The target is DNA polymerase subunit beta from Desulfosarcina ovata, possibly a single domain of it.

Target sequence: MLKWPSRDEVKKALRQWLEKQMVTHPEITKLGYFGSLAKGNWGVGSDLDLIVIIKDSSIPFEKRPIPWNFEMLPVPTDILIYTAKEWQNMQKKGGRFVDTIEKEAVWLYQDNKI

Starting minibinder sequence: MTFEELLEEFVRSYRRKARRFAELPPDPAEMMRRRFLQNVRFLRLVGVSREEAARRFRERLAQ

Every structure and binding outcome here is a computer prediction, not a measurement.

The first step changes the binder's K17 to asparagine, and the K17N variant's predicted affinity is about the same as that of the starting design. K17, on the binder's first helix, forms salt bridges with an acidic cluster on the target: D47, D49 and D78. The shorter, neutral asparagine hydrogen bonds to D78 instead, while the binder's F21 picks up the target's L80. This suggests that a small polar group can stand in for the charge here. The starting design remains the current lead.

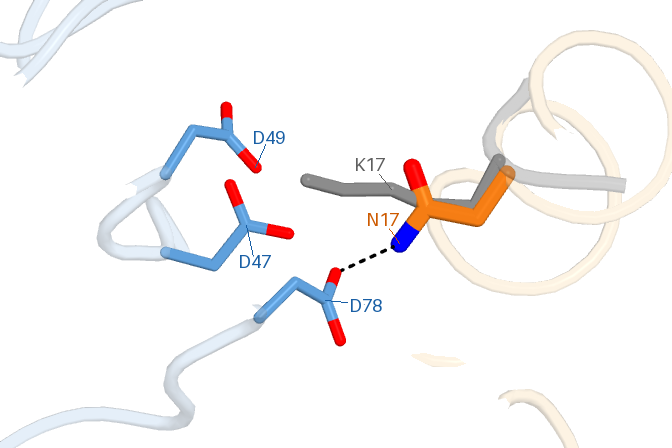
K17N beside the target's D47, D49 and D78, with the old side chain in gray, the new one in orange and target residues in blue. Only one of the repeated predictions is pictured each time, with dashes for its possible hydrogen bonds; some don't hold up in repeat predictions, and the text doesn't count them.

With E5D and P26A together, the modelled association with the target improves. Shortening E5 on the first helix gives up its contact with the target's V44. In the loop between the binder's helices, P26 rests against the target's F61, and alanine keeps that contact while adding E62. The binder's L24 shifts from the target's L80 to F61, and its E9 and V46 pick up the target's G45 and L2, respectively. Removing the proline ring may let the loop settle more comfortably, but neither change is tested alone. Both carry forward into the new lead.

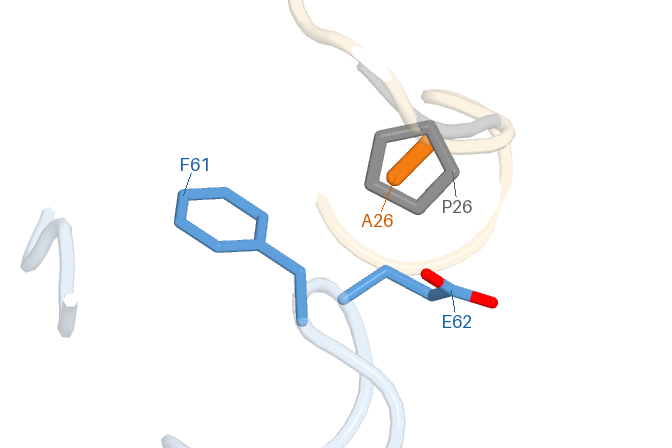
P26A with the target's F61 and E62.

The binder with K17Y is predicted to be a far weaker hit than the current lead. Tyrosine still lies against the target's D78 but cannot form lysine's salt bridges. The binder's R16 and R20 pair with the target's D47 and D78, yet on the second helix E30 and R34 lose their contacts with the target's E62. Since neutral asparagine is tolerated, lost charge alone is an unlikely explanation. More probably, a bulky ring sits poorly among the carboxylates.

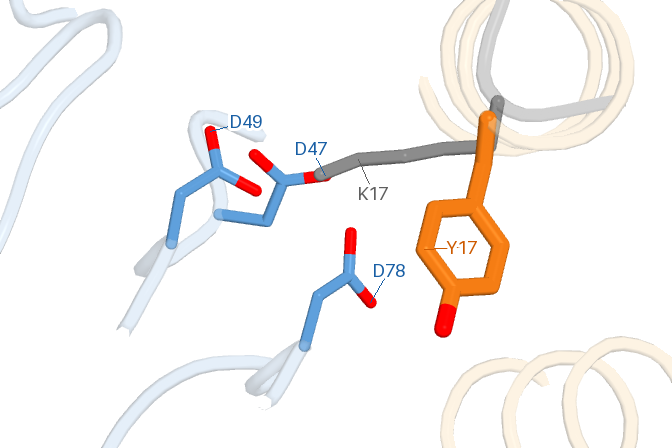
K17Y with the target's D47, D49 and D78.

Next come L6W and L24M, and this variant's computed affinity is far lower than the current lead's. In the lead, L6 on the first helix sits against the target's W4, and L24 in the loop sits against its F61. The variant cannot be placed reliably on the target, so there are no new contacts to interpret. Tryptophan may be too large for its site, or flexible methionine may hold the loop less well, but this step cannot separate the two.

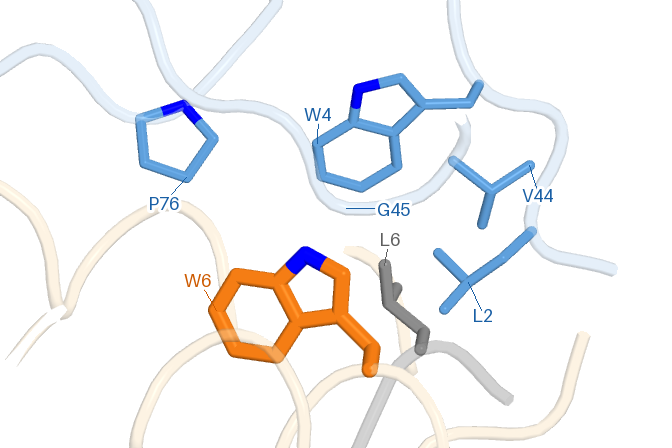
L6W with the target's L2, W4, V44, G45 and P76.

With F21R, the predicted association deteriorates. F21, on the first helix, lies against the target's D78, so a positive charge looks like a natural fit, and arginine does form a salt bridge there. However, the binder's R20 loses its bridge to the target's D49, and its V46 loses the target's L2. The new ion pair may not repay the loss of a broad nonpolar side chain, particularly where the binder's K17 and R35 already pair with D78.

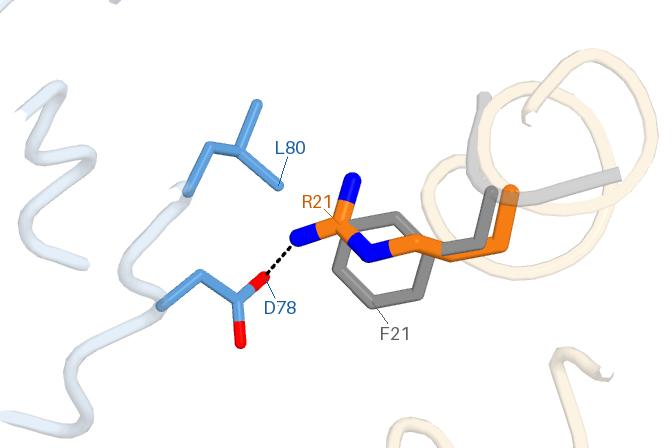
F21R with the target's D78 and L80.

The binder carrying F21H and R34Y is a far weaker hit than the current lead in the prediction. Histidine hydrogen bonds to the target's D78, in place of phenylalanine's packing. On the second helix, R34 hydrogen bonds to the backbone of the target's E62 and leans on P65, whereas tyrosine gives up both and touches F70. The binder's R35 also loses its salt bridge to D78, and its V46 slips off the target's L2. Either change could be responsible, and the lead keeps F21 and R34.

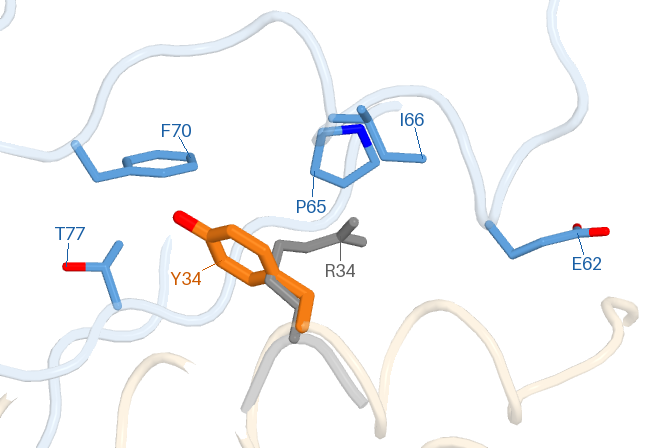
R34Y with the target's E62, P65, I66, F70 and T77.

The M31F variant's predicted affinity is higher than the current lead's. M31, on the second helix, contacts F61 and E62 on a helix of the target. Phenylalanine keeps these and extends to L80 on a target strand, which the binder's L24 also regains, although its K17 no longer packs against D78. A broad, rigid ring plausibly fills the hydrophobic space between F61 and L80 better than a slender methionine. M31F becomes part of the lead.

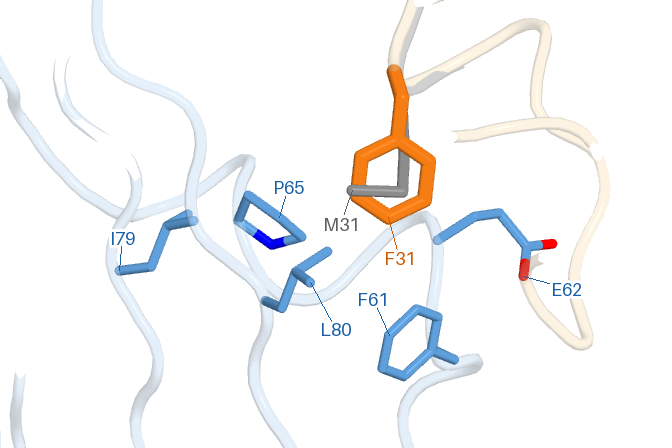
M31F with the target's F61, E62, P65, I79 and L80.

With F31V at the same position, the modelled association deteriorates sharply. Valine touches only the target's E62, leaving F61 and L80 out of reach. The binder's D27 also comes close to E62, putting like charges together. Extra packing by the binder's K17 on D78 and F21 on L80 does not make up for this. Valine is hydrophobic too, so the result suggests that size and shape matter here as well as nonpolar character.

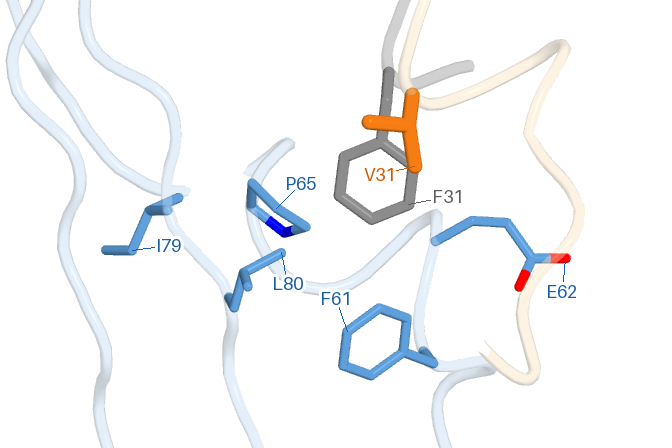
F31V with the target's F61, E62, P65, I79 and L80.

The binder with E9S is expected to be a hit comparable to the current lead. E9, on the first helix, rests against the target's V44, and serine replaces this with a hydrogen bond to that residue's backbone. One modest interaction appears to substitute for another, with no evident need for the negative charge. The lead keeps E9.

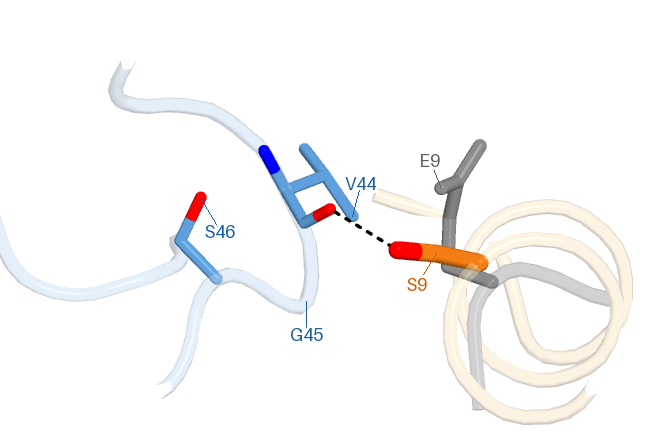
E9S with the target's V44, G45 and S46.

For F31L combined with R34Q, computed affinity is far lower than for the current lead. Leucine, like valine, keeps the target's E62 but misses F61 and L80. Glutamine preserves the hydrogen bond that R34 makes to the E62 backbone, though it loses the packing on the target's P65. The binder's K17 settles back against D78. The loss of the ring at position 31 could account for the drop, given F31V, but a cost from R34Q cannot be excluded.

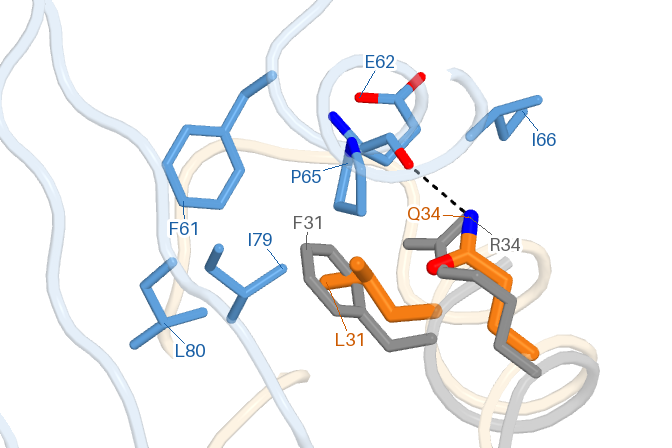
F31L and R34Q with the target's F61, E62, P65, I66, I79 and L80.

With K17F, the predicted association falls off steeply. Lysine's salt bridges to the target's D47, D49 and D78 are impossible for phenylalanine, and no dependable bound arrangement emerges for the variant. Taken with the tolerated asparagine and the poorly tolerated tyrosine, this suggests that the acidic cluster accepts a slim polar side chain but not an aromatic ring, which would shield the carboxylates from water while offering little in return.

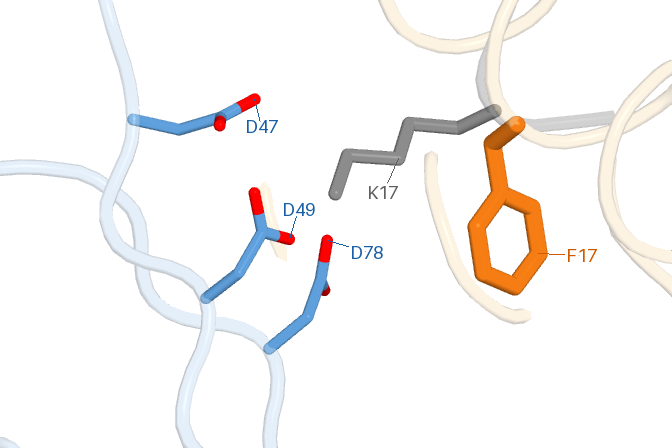
K17F, laid onto the earlier design's pose, with the target's D47, D49 and D78.

The binder with V46F is predicted to be a stronger hit than the current lead. V46, on the second helix, only grazes the target's M1 in this lead, while the larger phenylalanine packs against the target's L2. The ring probably has the reach to bury nonpolar surface at this end of the interface, where valine's contact comes and goes. V46F is carried forward.

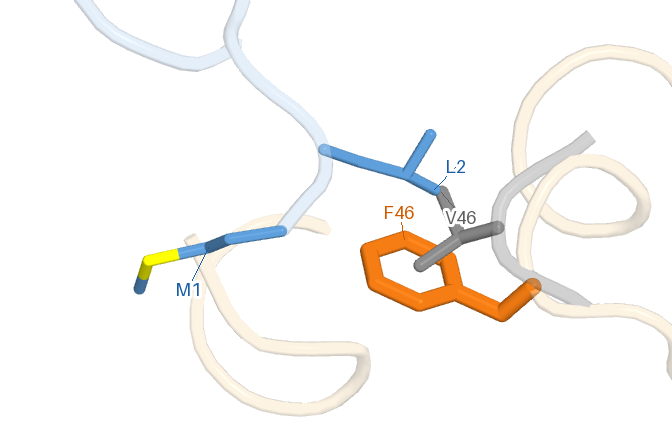
V46F with the target's M1 and L2.

The E30K variant's modelled affinity is about level with the current lead's. E30, on the second helix, lies against the target's E62, so reversing its charge might be expected to help. Lysine touches both E62 and the target's K63 but forms no salt bridge there, while the binder's K17 is seen pairing with D47. With opposite charges side by side on the target, this spot may have little preference for either. E30 stays.

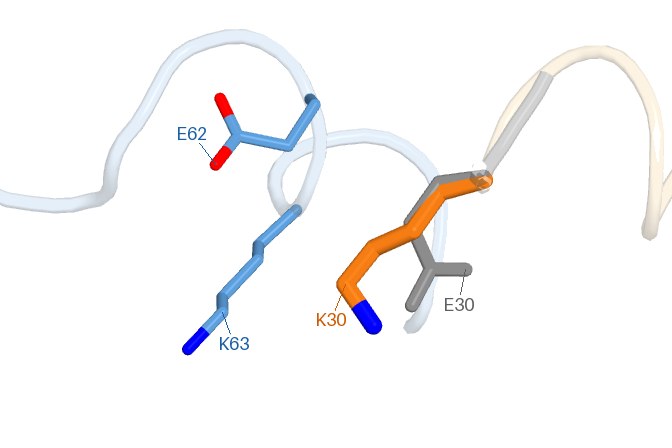
E30K with the target's E62 and K63.

With D27S, the predicted association holds. D27, in the binder's loop, has only a glancing contact with the target's E62, and the same is true of serine. Removing a negative charge brings no clear benefit, probably because the side chain is too far from the target to matter much. The lead is unchanged.

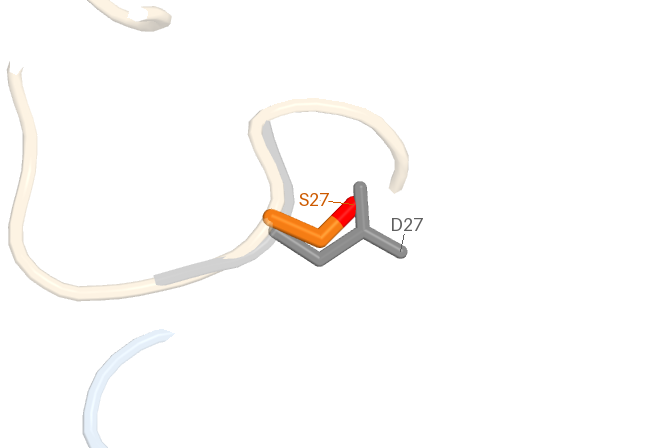
D27S, with no target residue close enough to be drawn.

The binder with F31I and L45A is a weaker hit than the current lead in the computed comparison. Isoleucine retains only the target's E62, and the binder's L24 loses L80, although its F21 picks up L80 and its K17 pairs with D47. Position 45, on the second helix, just brushes the target's L2 as either leucine or alanine. The pattern again points to position 31, though the changes are not separated, and the contacts do not explain why the drop is milder than with valine or leucine.

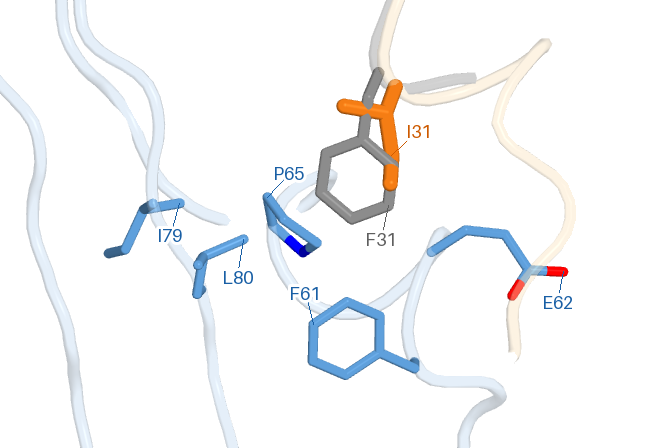
F31I with the target's F61, E62, P65, I79 and L80.

With S13G and R16I together, the variant's predicted affinity is much the same as the current lead's. S13 and R16, both on the first helix, only skim the target's D47, and neither replacement makes a lasting contact. The binder's K17 pairs with D47 in the variant. Both positions appear peripheral to the interface, and neither change is kept.

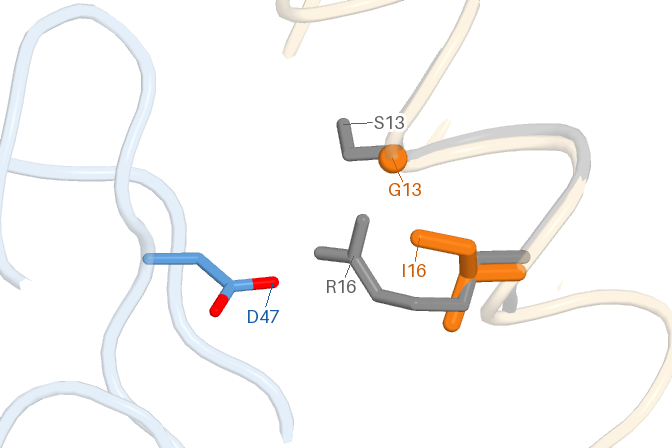
S13G and R16I with the target's D47.

With L24P, the modelled association deteriorates greatly. L24 reaches from the loop to the target's F61 and L80, the same patch that the binder's F31 covers. Proline has no steady contact with the target, and the binder's A26 loses E62, though K17 pairs with D47. Proline both removes the projecting side chain and restricts the backbone, so it probably costs hydrophobic packing and may reshape the loop as well.

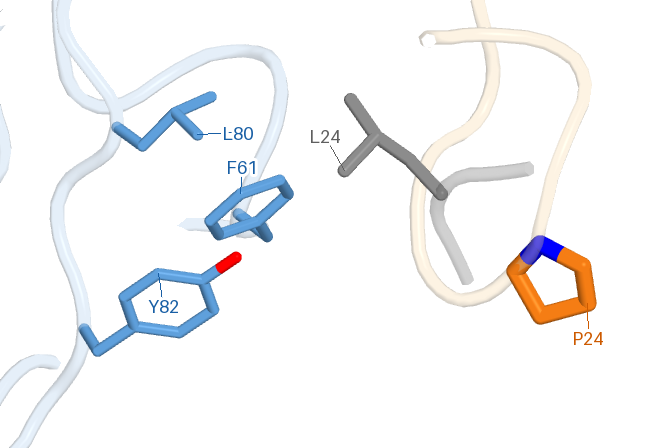
L24P with the target's F61, L80 and Y82.

The binder with L24Y and R35Y is predicted to be a far weaker hit than the current lead. Tyrosine at position 24 fails to keep leucine's hold on the target's F61 and L80. R35, on the second helix, forms salt bridges with the target's D47 and D78 and lies against P76, whereas tyrosine there only touches and hydrogen bonds to D47. The binder's F21 also loses D78, while its K17 pairs with D47. Both changes remove plausible anchors, so the loss cannot be assigned to one.

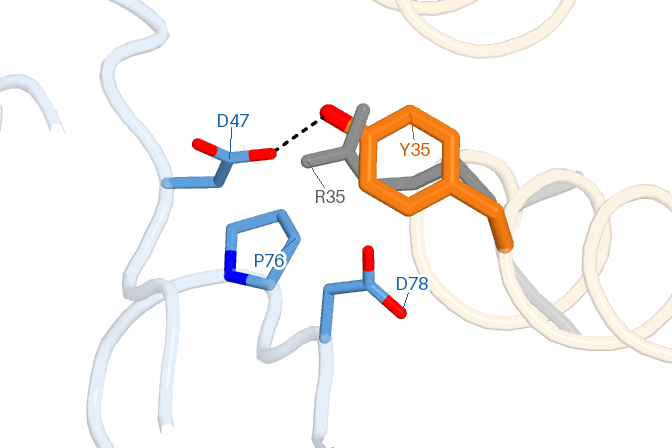
R35Y with the target's D47, P76 and D78.

The best design overall carries E5D, P26A, M31F and V46F. Its predicted binding is far better than that of the starting design, and its interface is modelled with confidence.

Final minibinder sequence: MTFEDLLEEFVRSYRRKARRFAELPADPAEFMRRRFLQNVRFLRLFGVSREEAARRFRERLAQ

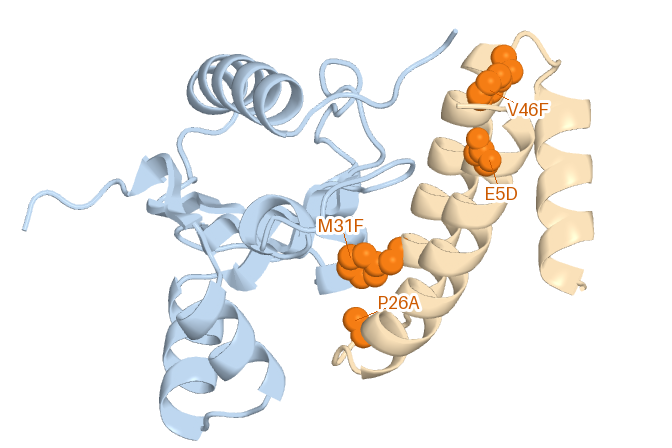
The whole final complex, with the target in pale blue, the binder in pale orange and the side chains that differ from the start as orange spheres.

For this target, the predictions favor a binder that covers the hydrophobic patches on either side of an acidic cluster. The target's F61 and L80 are best served by phenylalanine at binder position 31 and leucine at 24, with alanine at 26 favored alongside aspartate at 5. At the other end, phenylalanine at 46 suits the target's L2. The binder's M1, L6 and F10 surround the target's W4, its F42 covers P74 to P76, and its Q38 hydrogen bonds to the T77 backbone, although none of these is varied alone.

At the target's D47, D49 and D78, the predictions favor a slim polar residue at binder position 17, either lysine or asparagine, and phenylalanine over arginine at 21. R34 and R35 are sensible to keep, with the caveat that each is replaced only in combination with another change. Positions 9, 13, 16, 27 and 30 tolerate the substitutions tried. The choices to avoid are aromatic rings at 17, branched aliphatic side chains at 31, proline at 24, and trading nonpolar packing for a salt bridge simply because a carboxylate is nearby.